Designing a nanobody against TsaE

TsaE is a bacterial protein that helps make the tRNA modification threonylcarbamoyladenosine.

Target sequence: MRKTTSTEATKKLGQTLAPYLHEGDVVVLSGDLGAGKTQFVQGVAAGLGITDDVVSPTFNIVIEYSSGSVPLYHFDLYRLEDASELEDVGYYDLVEGDGVAFLEWGEKFPEELPYGYLDVSITVSDDGSRVVRVHSVGDRARQLLCVWSNDSRSHLVKTSSKLN

Starting nanobody: EVQLVESGGGLVQTGDSLRLSCAASGSFVRLDDVAWFRQAPGKQRELVARVIGGIYTDYADFAKVRFTISRDTAKQTVYLQMSSLRPEDTAVYYCAVGIGINTYWGQGTQVTVSS

Predicted complex (target, then binder):
């Protein structure tokens, strides 16, 4: 868990994850509209060396970035109403592909998530700051969370989690 | 099928105001997921303003103070009110409407701001 008090802090947190990402990693991003999900991805992209402008994919559904050290597939599943639509947007091909996938609103289709993923939840506190909670599903994601949380730059503090 | 037609573009001077309209036809649309994008010559298409889920409104940094997105569901129209226009606002402006996983685009309307 970590609290962030600015857009830049949320971006920097995402940037600290980038060195540990491998091809095939999946990150689910949950939280309300405007909570900071896209800013987190912008930080990751910067840490991967992506030179493109990273924008919310709400109208594209998915945007692919290949200019960095590993391909980044940025999904926004907000507008999907049925899991059958995931095939129409290339979800399975990209999520199972050669890059790292970031799934804004990925929790909408929990039965369609891969066996392993990192779950990043961003909630807005009463004072306008964000609380970022992270937990892992599967062995690879557990290793990823372990190395990320041990990085002092992440400022992640261990809390009780039944899903780790 | 939904068709989108932008209008209201034209040649204006620095400091002028302009209101763009985007009329949706063909089928009734709730206009819950709508946006304006723009594309200047030699540049990528970029977000200007959007409404998501009918309630969340967001603007690009250059637009936050000077532009306002709005909708009139009864008229099936999306608007972009632009004020304090500058030469760097010169672009083709595109309306976008999201329905399910499909995104519908207009053909665009040219805005040219002279100094």
């Amino acid at each position: 868990m970590r609290k962030t008090t600015s857009t830049e802090a949320t971006k920097k947190l995402g940037q600290t994850l980038a060195p540990y990402l491998h091809e095939g990693d999946v990150v689910v991003l949950s939280g309300d509209l405007g909570a900071g999900k896209t800013q987190f991805v912008q930080g990751v992209a910067a840490g991967l060396g992506i030179t493109d402008d990273v924008v919310s994919p709400t109208f594209n559904i998915v945007i692919e970035y290949s200019s960095g050290s590993v391909p980044l597939y940025h999904f926004d599943l907000y507008r999907l109403e049925d899991a059958s639509e995931l095939e129409d947007v290339g979800y399975y091909d990209l999520v199972e592909g050669d890059g790292v996938a970031f799934l804004e609103w990925g929790e909408k289709f929990p039965e369609e998530l891969p066996y392993g993923y990192l779950d990043v939840s961003i909630t807005v506190s009463d004072d306008g700051s964000r609380v970022v909670r992270v937990h892992s599903v599967g062995d690879r994601a557990r290793q990823l969370l372990c190395v990320w949380s041990n990085d002092s730059r992440s400022h992640l503090v261990k809390t009780s989690s039944k899903l780790n | 099928e939904v068709q989108l037609v932008e209008s209201g573009g034209g040649l204006v001077q620095t400091g002028d105001s302009l209101r763009l309209s985007c009329a949706a036809s063909g089928s009734f649309v709730r206009l819950d997921d709508v946006a304006w994008f723009r594309q200047a010559p030699g540049k990528q298409r970029e977000l200007v303003a959007r409404v998501i889920g009918g309630i969340y409104t967001d603007y690009a940094d250059f637009a936050k103070v000077r532009f306002t997105i709005s909708r009139d569901t009864a008229k099936q129209t999306v608007y972009l009110q632009m004020s304090s226009l500058r030469p760097e606002d010169t672009a083709v402006y595109y309306c976008a409407v999201g329905i399910g996983i499909n995104t519908y685009w207009g053909q665009g309307t040219q805005v040219t701001v002279s100094s």

The site on TsaE consists mainly of loop residues, including Leu33, Ser56 to Ile61 and Tyr78 to Glu81, beside the helical residues Glu85, Asp88 and Val89. Numbering is sequential along each chain rather than by an antibody scheme, and all substitutions are in the binder. Every structure and every effect on binding here is computed, not measured. Each round starts from the working design, the best so far.

1. What does R50F+I52V do in CDR2? The variant is expected to be a stronger binder and becomes the working design. Phe50 replaces hydrogen bonds to target Ser56 and Thr58 with packing, and still lies against target Phe59. Val52 trades target Leu33 for Arg79. Elsewhere, binder Asp33 gains a salt bridge to target Arg79, while CDR3 loses hydrogen bonds to Arg79 and Phe59. An aromatic ring may suit this patch, but neither substitution is tested alone.

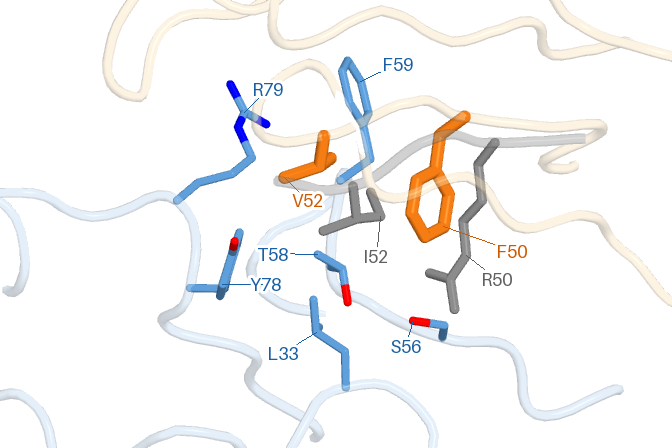
R50F+I52V near target Thr58, Phe59 and Tyr78, with old side chains gray, new ones orange and target residues blue. The close-ups each come from a single predicted structure, whose polar contacts are dashed; the text counts only contacts that most of the models share.

2. How does G100R+N102H+T103N in CDR3 fare? It is superior by the score, and all three substitutions carry forward. Arg100 keeps glycine's backbone hydrogen bond to target Arg79, which His102, like its predecessor, only grazes. Asn103 still packs against target Phe59 and adds a hydrogen bond to Arg79. That bond plausibly helps, though the credit cannot be divided.

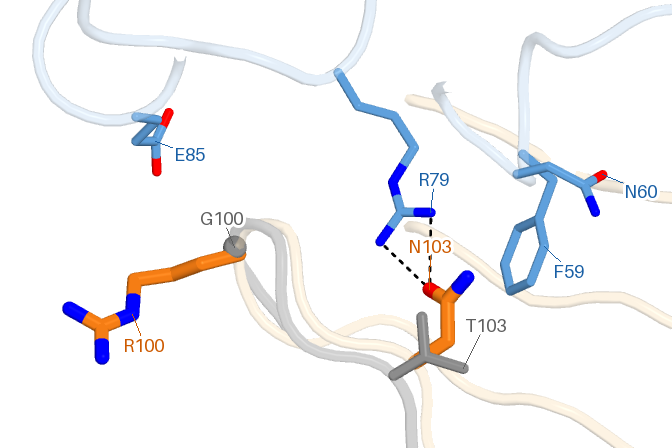
G100R+T103N near target Phe59, Arg79 and Glu85.

3. What follows from D33E+G53A+N103I, one substitution in each CDR? A far weaker binder is expected, and no reliable pose emerges. Binder Gly53 had little contact, but Asp33 and Asn103 both held target Arg79. Glutamate moves one partner's charge outward and isoleucine cannot replace the other's hydrogen bond, so that grip may be lost.

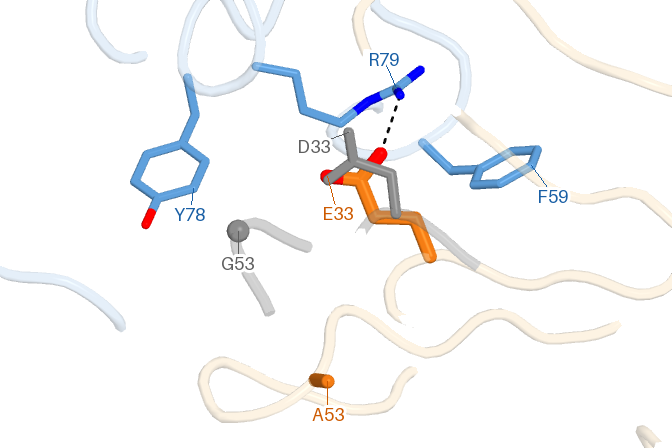
D33E+G53A near target Phe59, Tyr78 and Arg79.

4. Where does F50R+Y56L+N103P, spanning CDR2 and CDR3, rank? It is far inferior by the score, with no dependable placement. It removes the binder rings that lay against target Phe59 and Leu33, along with the amide that bonded to Arg79. Proline also restricts the backbone, so several causes are possible.

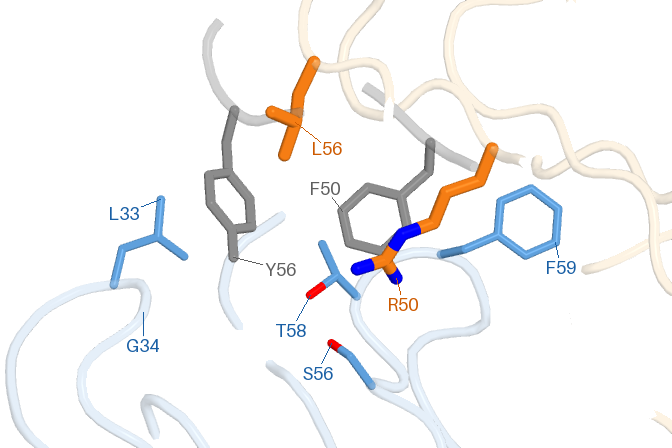
F50R+Y56L near target Leu33, Ser56, Thr58 and Phe59.

5. What is the effect of A96M at the base of CDR3? The variant is expected to be a much weaker binder and has no convincing pose. Binder Ala96 packed against target Phe59. Since nothing else changes, methionine is responsible, probably by crowding the space that ring occupies.

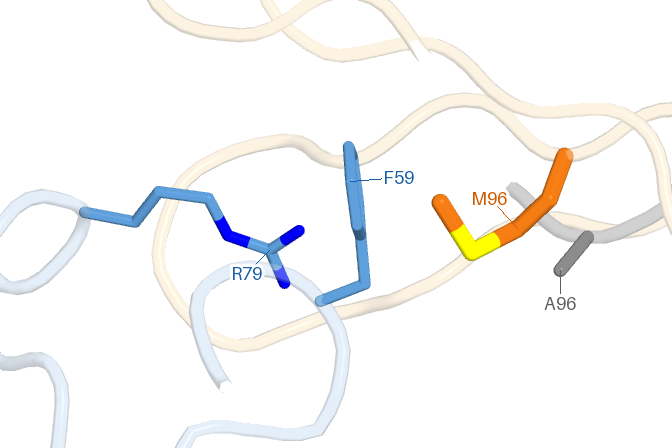
A96M near target Phe59 and Arg79.

6. How does V34L+Y56H+G98P, across all three CDRs, compare? By the score it is greatly inferior, and its position is uncertain. Binder Val34 and Gly98 only skimmed target Phe59, while Tyr56 rested on target Leu33. Proline may distort CDR3, but the contacts single out no cause.

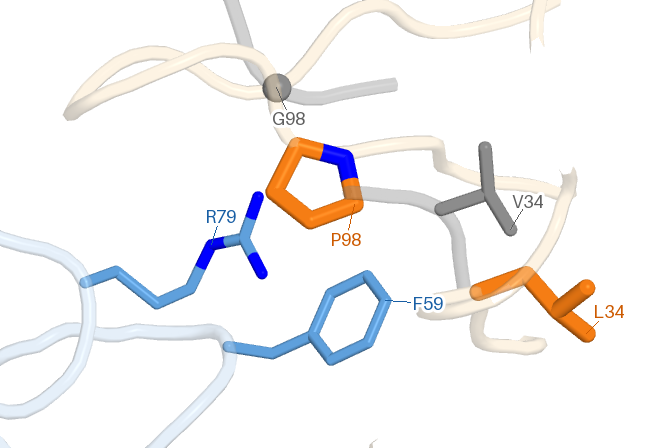
V34L+G98P near target Phe59 and Arg79.

7. What comes of A96L+V97Y in CDR3? A much weaker binder is expected. Leu96 still meets target Phe59, whereas Tyr97 finds no lasting partner. Despite new packing elsewhere, binder Asp33 loses its salt bridge to target Arg79, and CDR2 gives up contacts with Thr58 and Arg79. Together with round 5, this suggests little spare room at position 96, though Tyr97 may contribute.

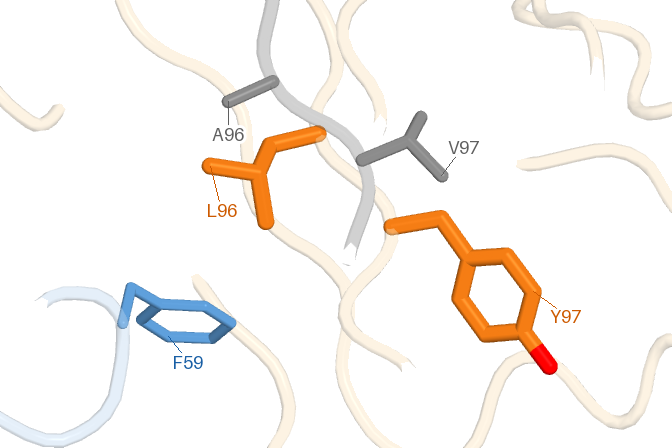
A96L+V97Y near target Phe59.

8. How does V52L+Y56Q+I99F in CDR2 and CDR3 perform? It is far inferior by the score and cannot be placed with confidence. Binder Val52 nestled among target Thr58, Phe59, Tyr78 and Arg79, where leucine may fit poorly. Losing the Tyr56 ring or enlarging the peripheral Ile99 could also matter.

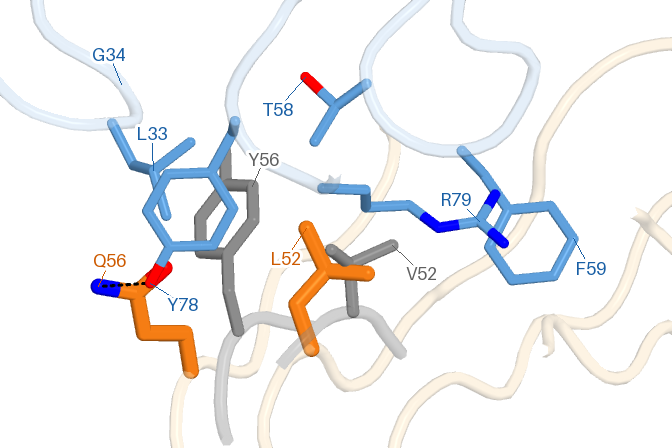
V52L+Y56Q near target Leu33, Thr58, Phe59 and Tyr78.

9. What happens with G98P+I99V in CDR3? This variant is expected to be a far weaker binder, without a trustworthy pose. Both original residues only brushed the target, so lost contacts explain little. Proline at 98, shared with round 6, may forbid a loop shape that glycine allows.

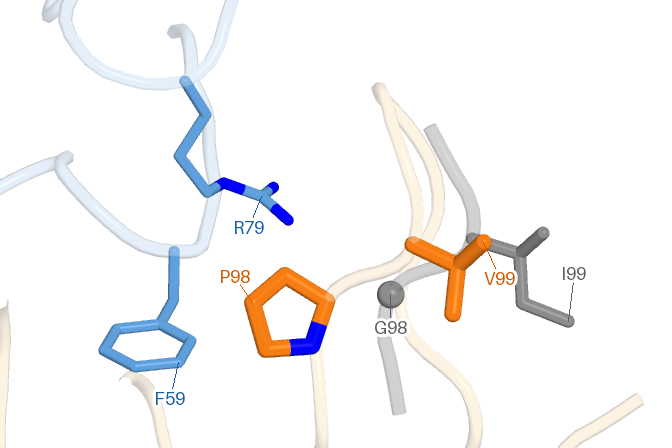
G98P+I99V near target Phe59 and Arg79.

10. What about D33N+I101D+N103S in CDR1 and CDR3? The score marks it as far inferior, and no pose is well supported. Asn33 lacks the charge that paired with target Arg79, and Ser103 has less reach than asparagine. Binder Ile101 lay against target Ile61, Leu80 and Val89, beside Glu85 and Asp88. Aspartate would likely pack poorly there and repel the two acids.

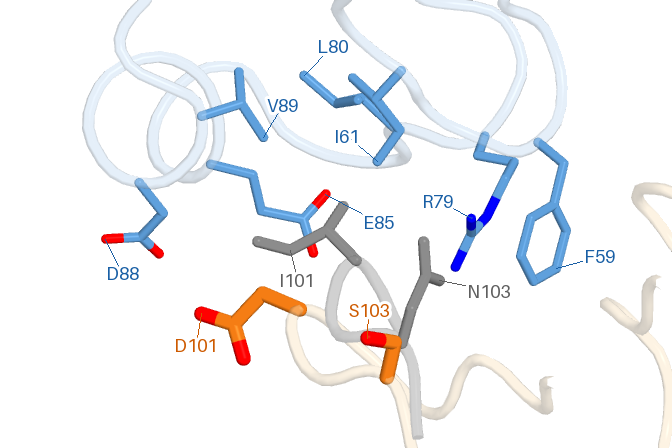
I101D+N103S, laid onto the working design's pose, near target Phe59, Arg79, Glu85, Asp88 and Val89.

11. How does Y56L+R100K+N103L in CDR2 and CDR3 turn out? It is expected to be a much weaker binder. Leu56 adds packing on target Tyr78, and Lys100 adds a salt bridge to target Glu81. However, Leu103 cannot hydrogen bond to target Arg79, and binder Ile101 slips off target Leu80. These losses may outweigh the gains.

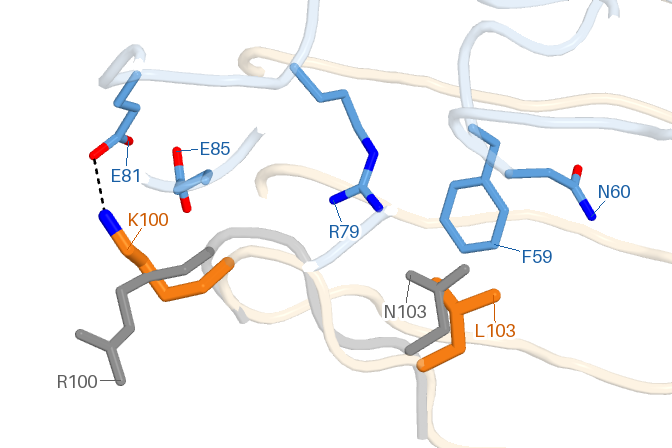
R100K+N103L near target Phe59, Arg79, Glu81 and Glu85.

12. What does G53Y+G98D+I99L bring to CDR2 and CDR3? The result is greatly inferior by the score, with no credible placement. All three original residues made only glancing contact, near target Tyr78, Phe59 and Arg79. Replacing two glycines could strain the loops, but the contacts leave the cause open.

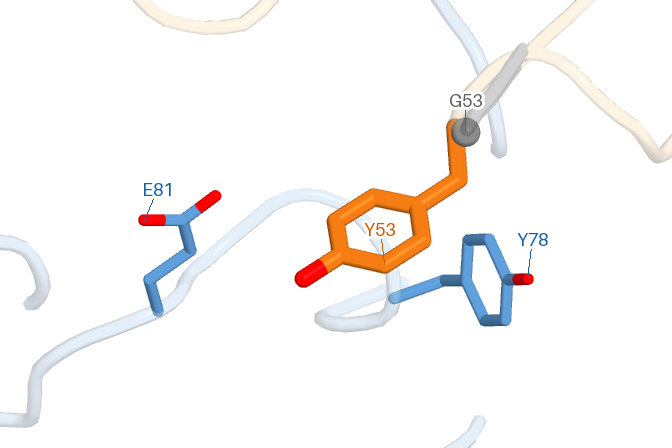
G53Y, laid onto the working design's pose, near target Tyr78 and Glu81.

13. What does I99D do in CDR3? Predicted binding is about the same, and the working design stays. Aspartate, like isoleucine, hardly reaches target Arg79, and binder Phe50 loses its contact with target Ser56. Position 99 appears tolerant, which points toward the other substitutions in rounds 8, 9 and 12.

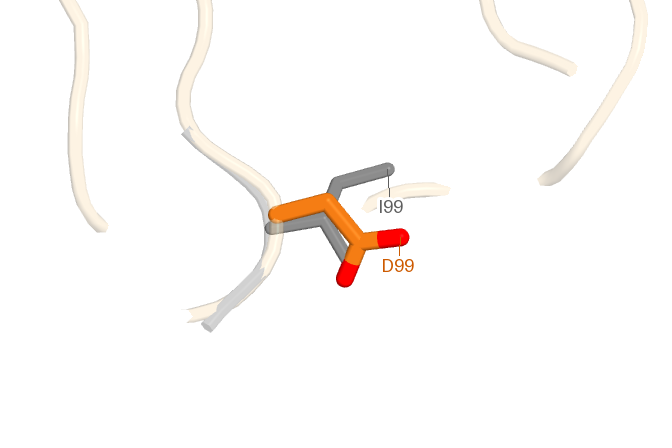
I99D, with no target residue close enough to be drawn.

14. Where does F50R+V52I+N103P in CDR2 and CDR3 stand? A far weaker binder is expected, and the pose is unresolved. This undoes round 1 around target Thr58 and Phe59 and removes the bond from binder Asn103 to target Arg79. The starting design did adopt a pose with Arg50 and Ile52, so proline may add damage of its own.

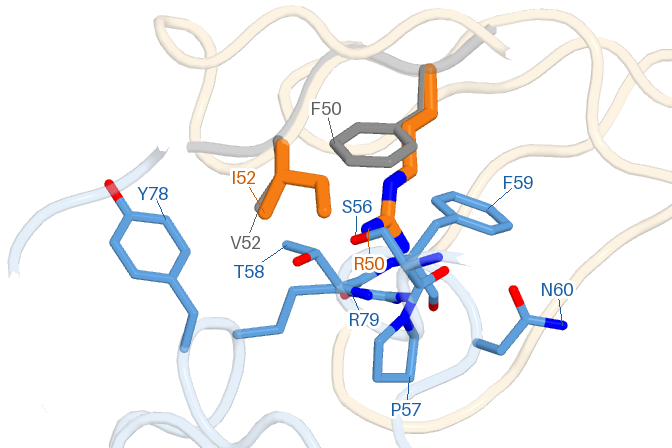
F50R+V52I, laid onto the working design's pose, near target Thr58, Phe59 and Tyr78.

15. How does D33E in CDR1 fare alone? It is inferior by the score. Glu33 packs against target Phe59 and Arg79 but loses the salt bridge, and new framework contacts with target Val55 and Asn60 do not compensate. The charge is unchanged, so the extra methylene probably misplaces the carboxylate.

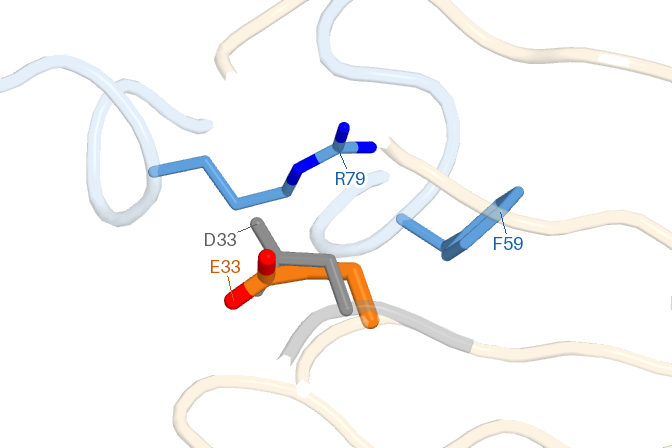
D33E near target Phe59 and Arg79.

16. What results from F50H+Y56M+I101W in CDR2 and CDR3? The variant is expected to be a much weaker binder and lacks a reliable pose. Histidine brings a more polar ring to target Phe59, and methionine replaces the ring on target Leu33. Tryptophan may be too large for isoleucine's place by target Leu80 and Val89, though none of these effects is isolated.

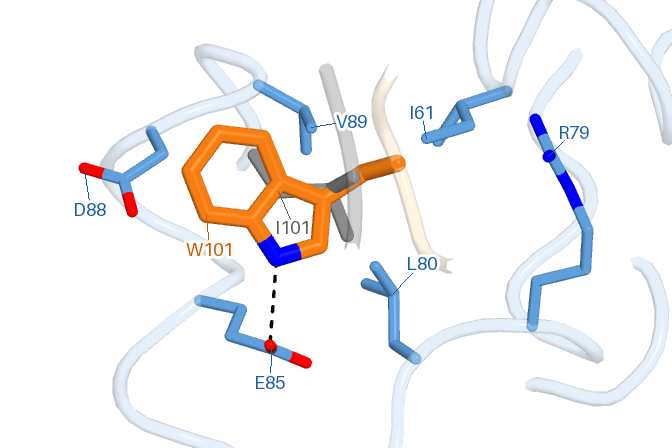
I101W near target Ile61, Leu80, Glu85 and Val89.

17. How does F50R+V52I+G98Q in CDR2 and CDR3 compare? It ranks far inferior by the score, with its placement in doubt. Round 1's packing around target Phe59 is reversed, and binder Gly98 gains a side chain. Every replacement of that glycine has fared badly, but always alongside other substitutions.

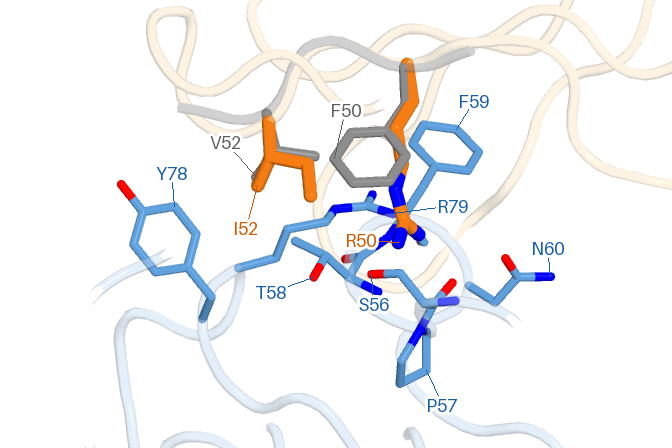
F50R+V52I, laid onto the working design's pose, near target Ser56, Thr58, Phe59 and Arg79.

18. What is the effect of G53K in CDR2? A stronger binder is expected, and it becomes the working design. Glycine only grazed target Tyr78. Lysine packs along Tyr78 and Arg79, hydrogen bonds to the Tyr78 backbone and forms a salt bridge with target Glu81, while binder Tyr56 gains target Thr58. Its long, charged side chain apparently earns more than it loses by approaching target Lys108.

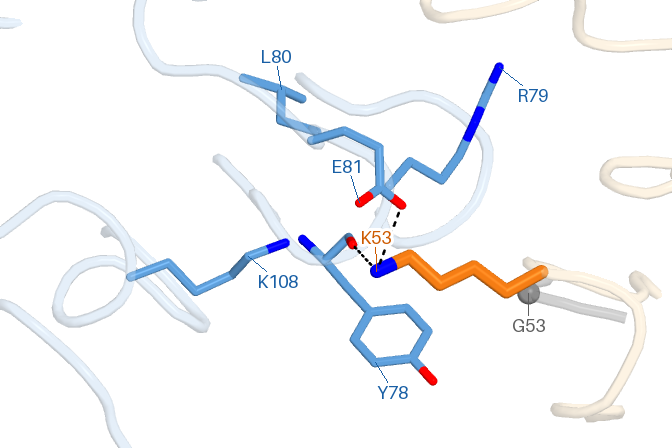
G53K near target Tyr78, Arg79, Glu81 and Lys108.

The best design overall carries R50F+I52V+G53K+G100R+N102H+T103N. It is expected to be a far stronger binder than the start, with moderate confidence in the modelled interface.

Final nanobody: EVQLVESGGGLVQTGDSLRLSCAASGSFVRLDDVAWFRQAPGKQRELVAFVVKGIYTDYADFAKVRFTISRDTAKQTVYLQMSSLRPEDTAVYYCAVGIRIHNYWGQGTQVTVSS

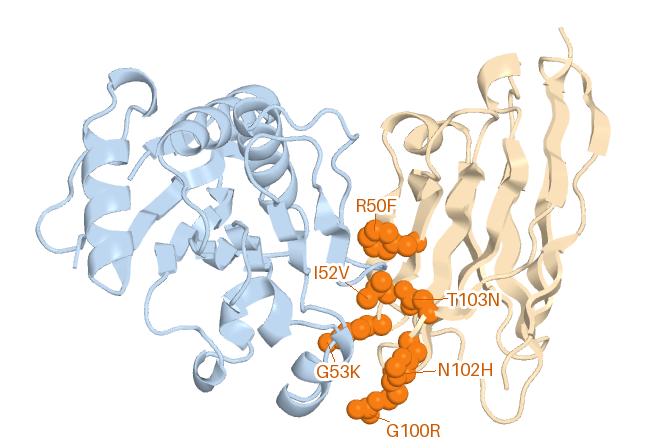
The final complex, with the target pale blue, the binder pale orange and side chains that differ from the start as orange spheres.

The predictions favor a binder that surrounds target Phe59 and Arg79. Around Phe59, they favor an aromatic ring at binder position 50, a compact valine at 52 and a small alanine at 96. Arg79 is held by a salt bridge from binder Asp33 and by hydrogen bonds from Asn103 and the backbone at 100. Binder Ile101 supplies a medium hydrophobic side chain for target Ile61, Leu80 and Val89, and Tyr56 covers target Leu33. Positive side chains suit the acidic edge, where binder Lys53 pairs with target Glu81 and, in the final model, Arg100 pairs with target Glu85.

The clearest things to avoid are bulk at binder position 96 and a longer acid at 33. Less certainly, because they come only in combinations, the predictions disfavor replacing Gly98, losing the amide at 103, and putting an acid or a large ring at 101.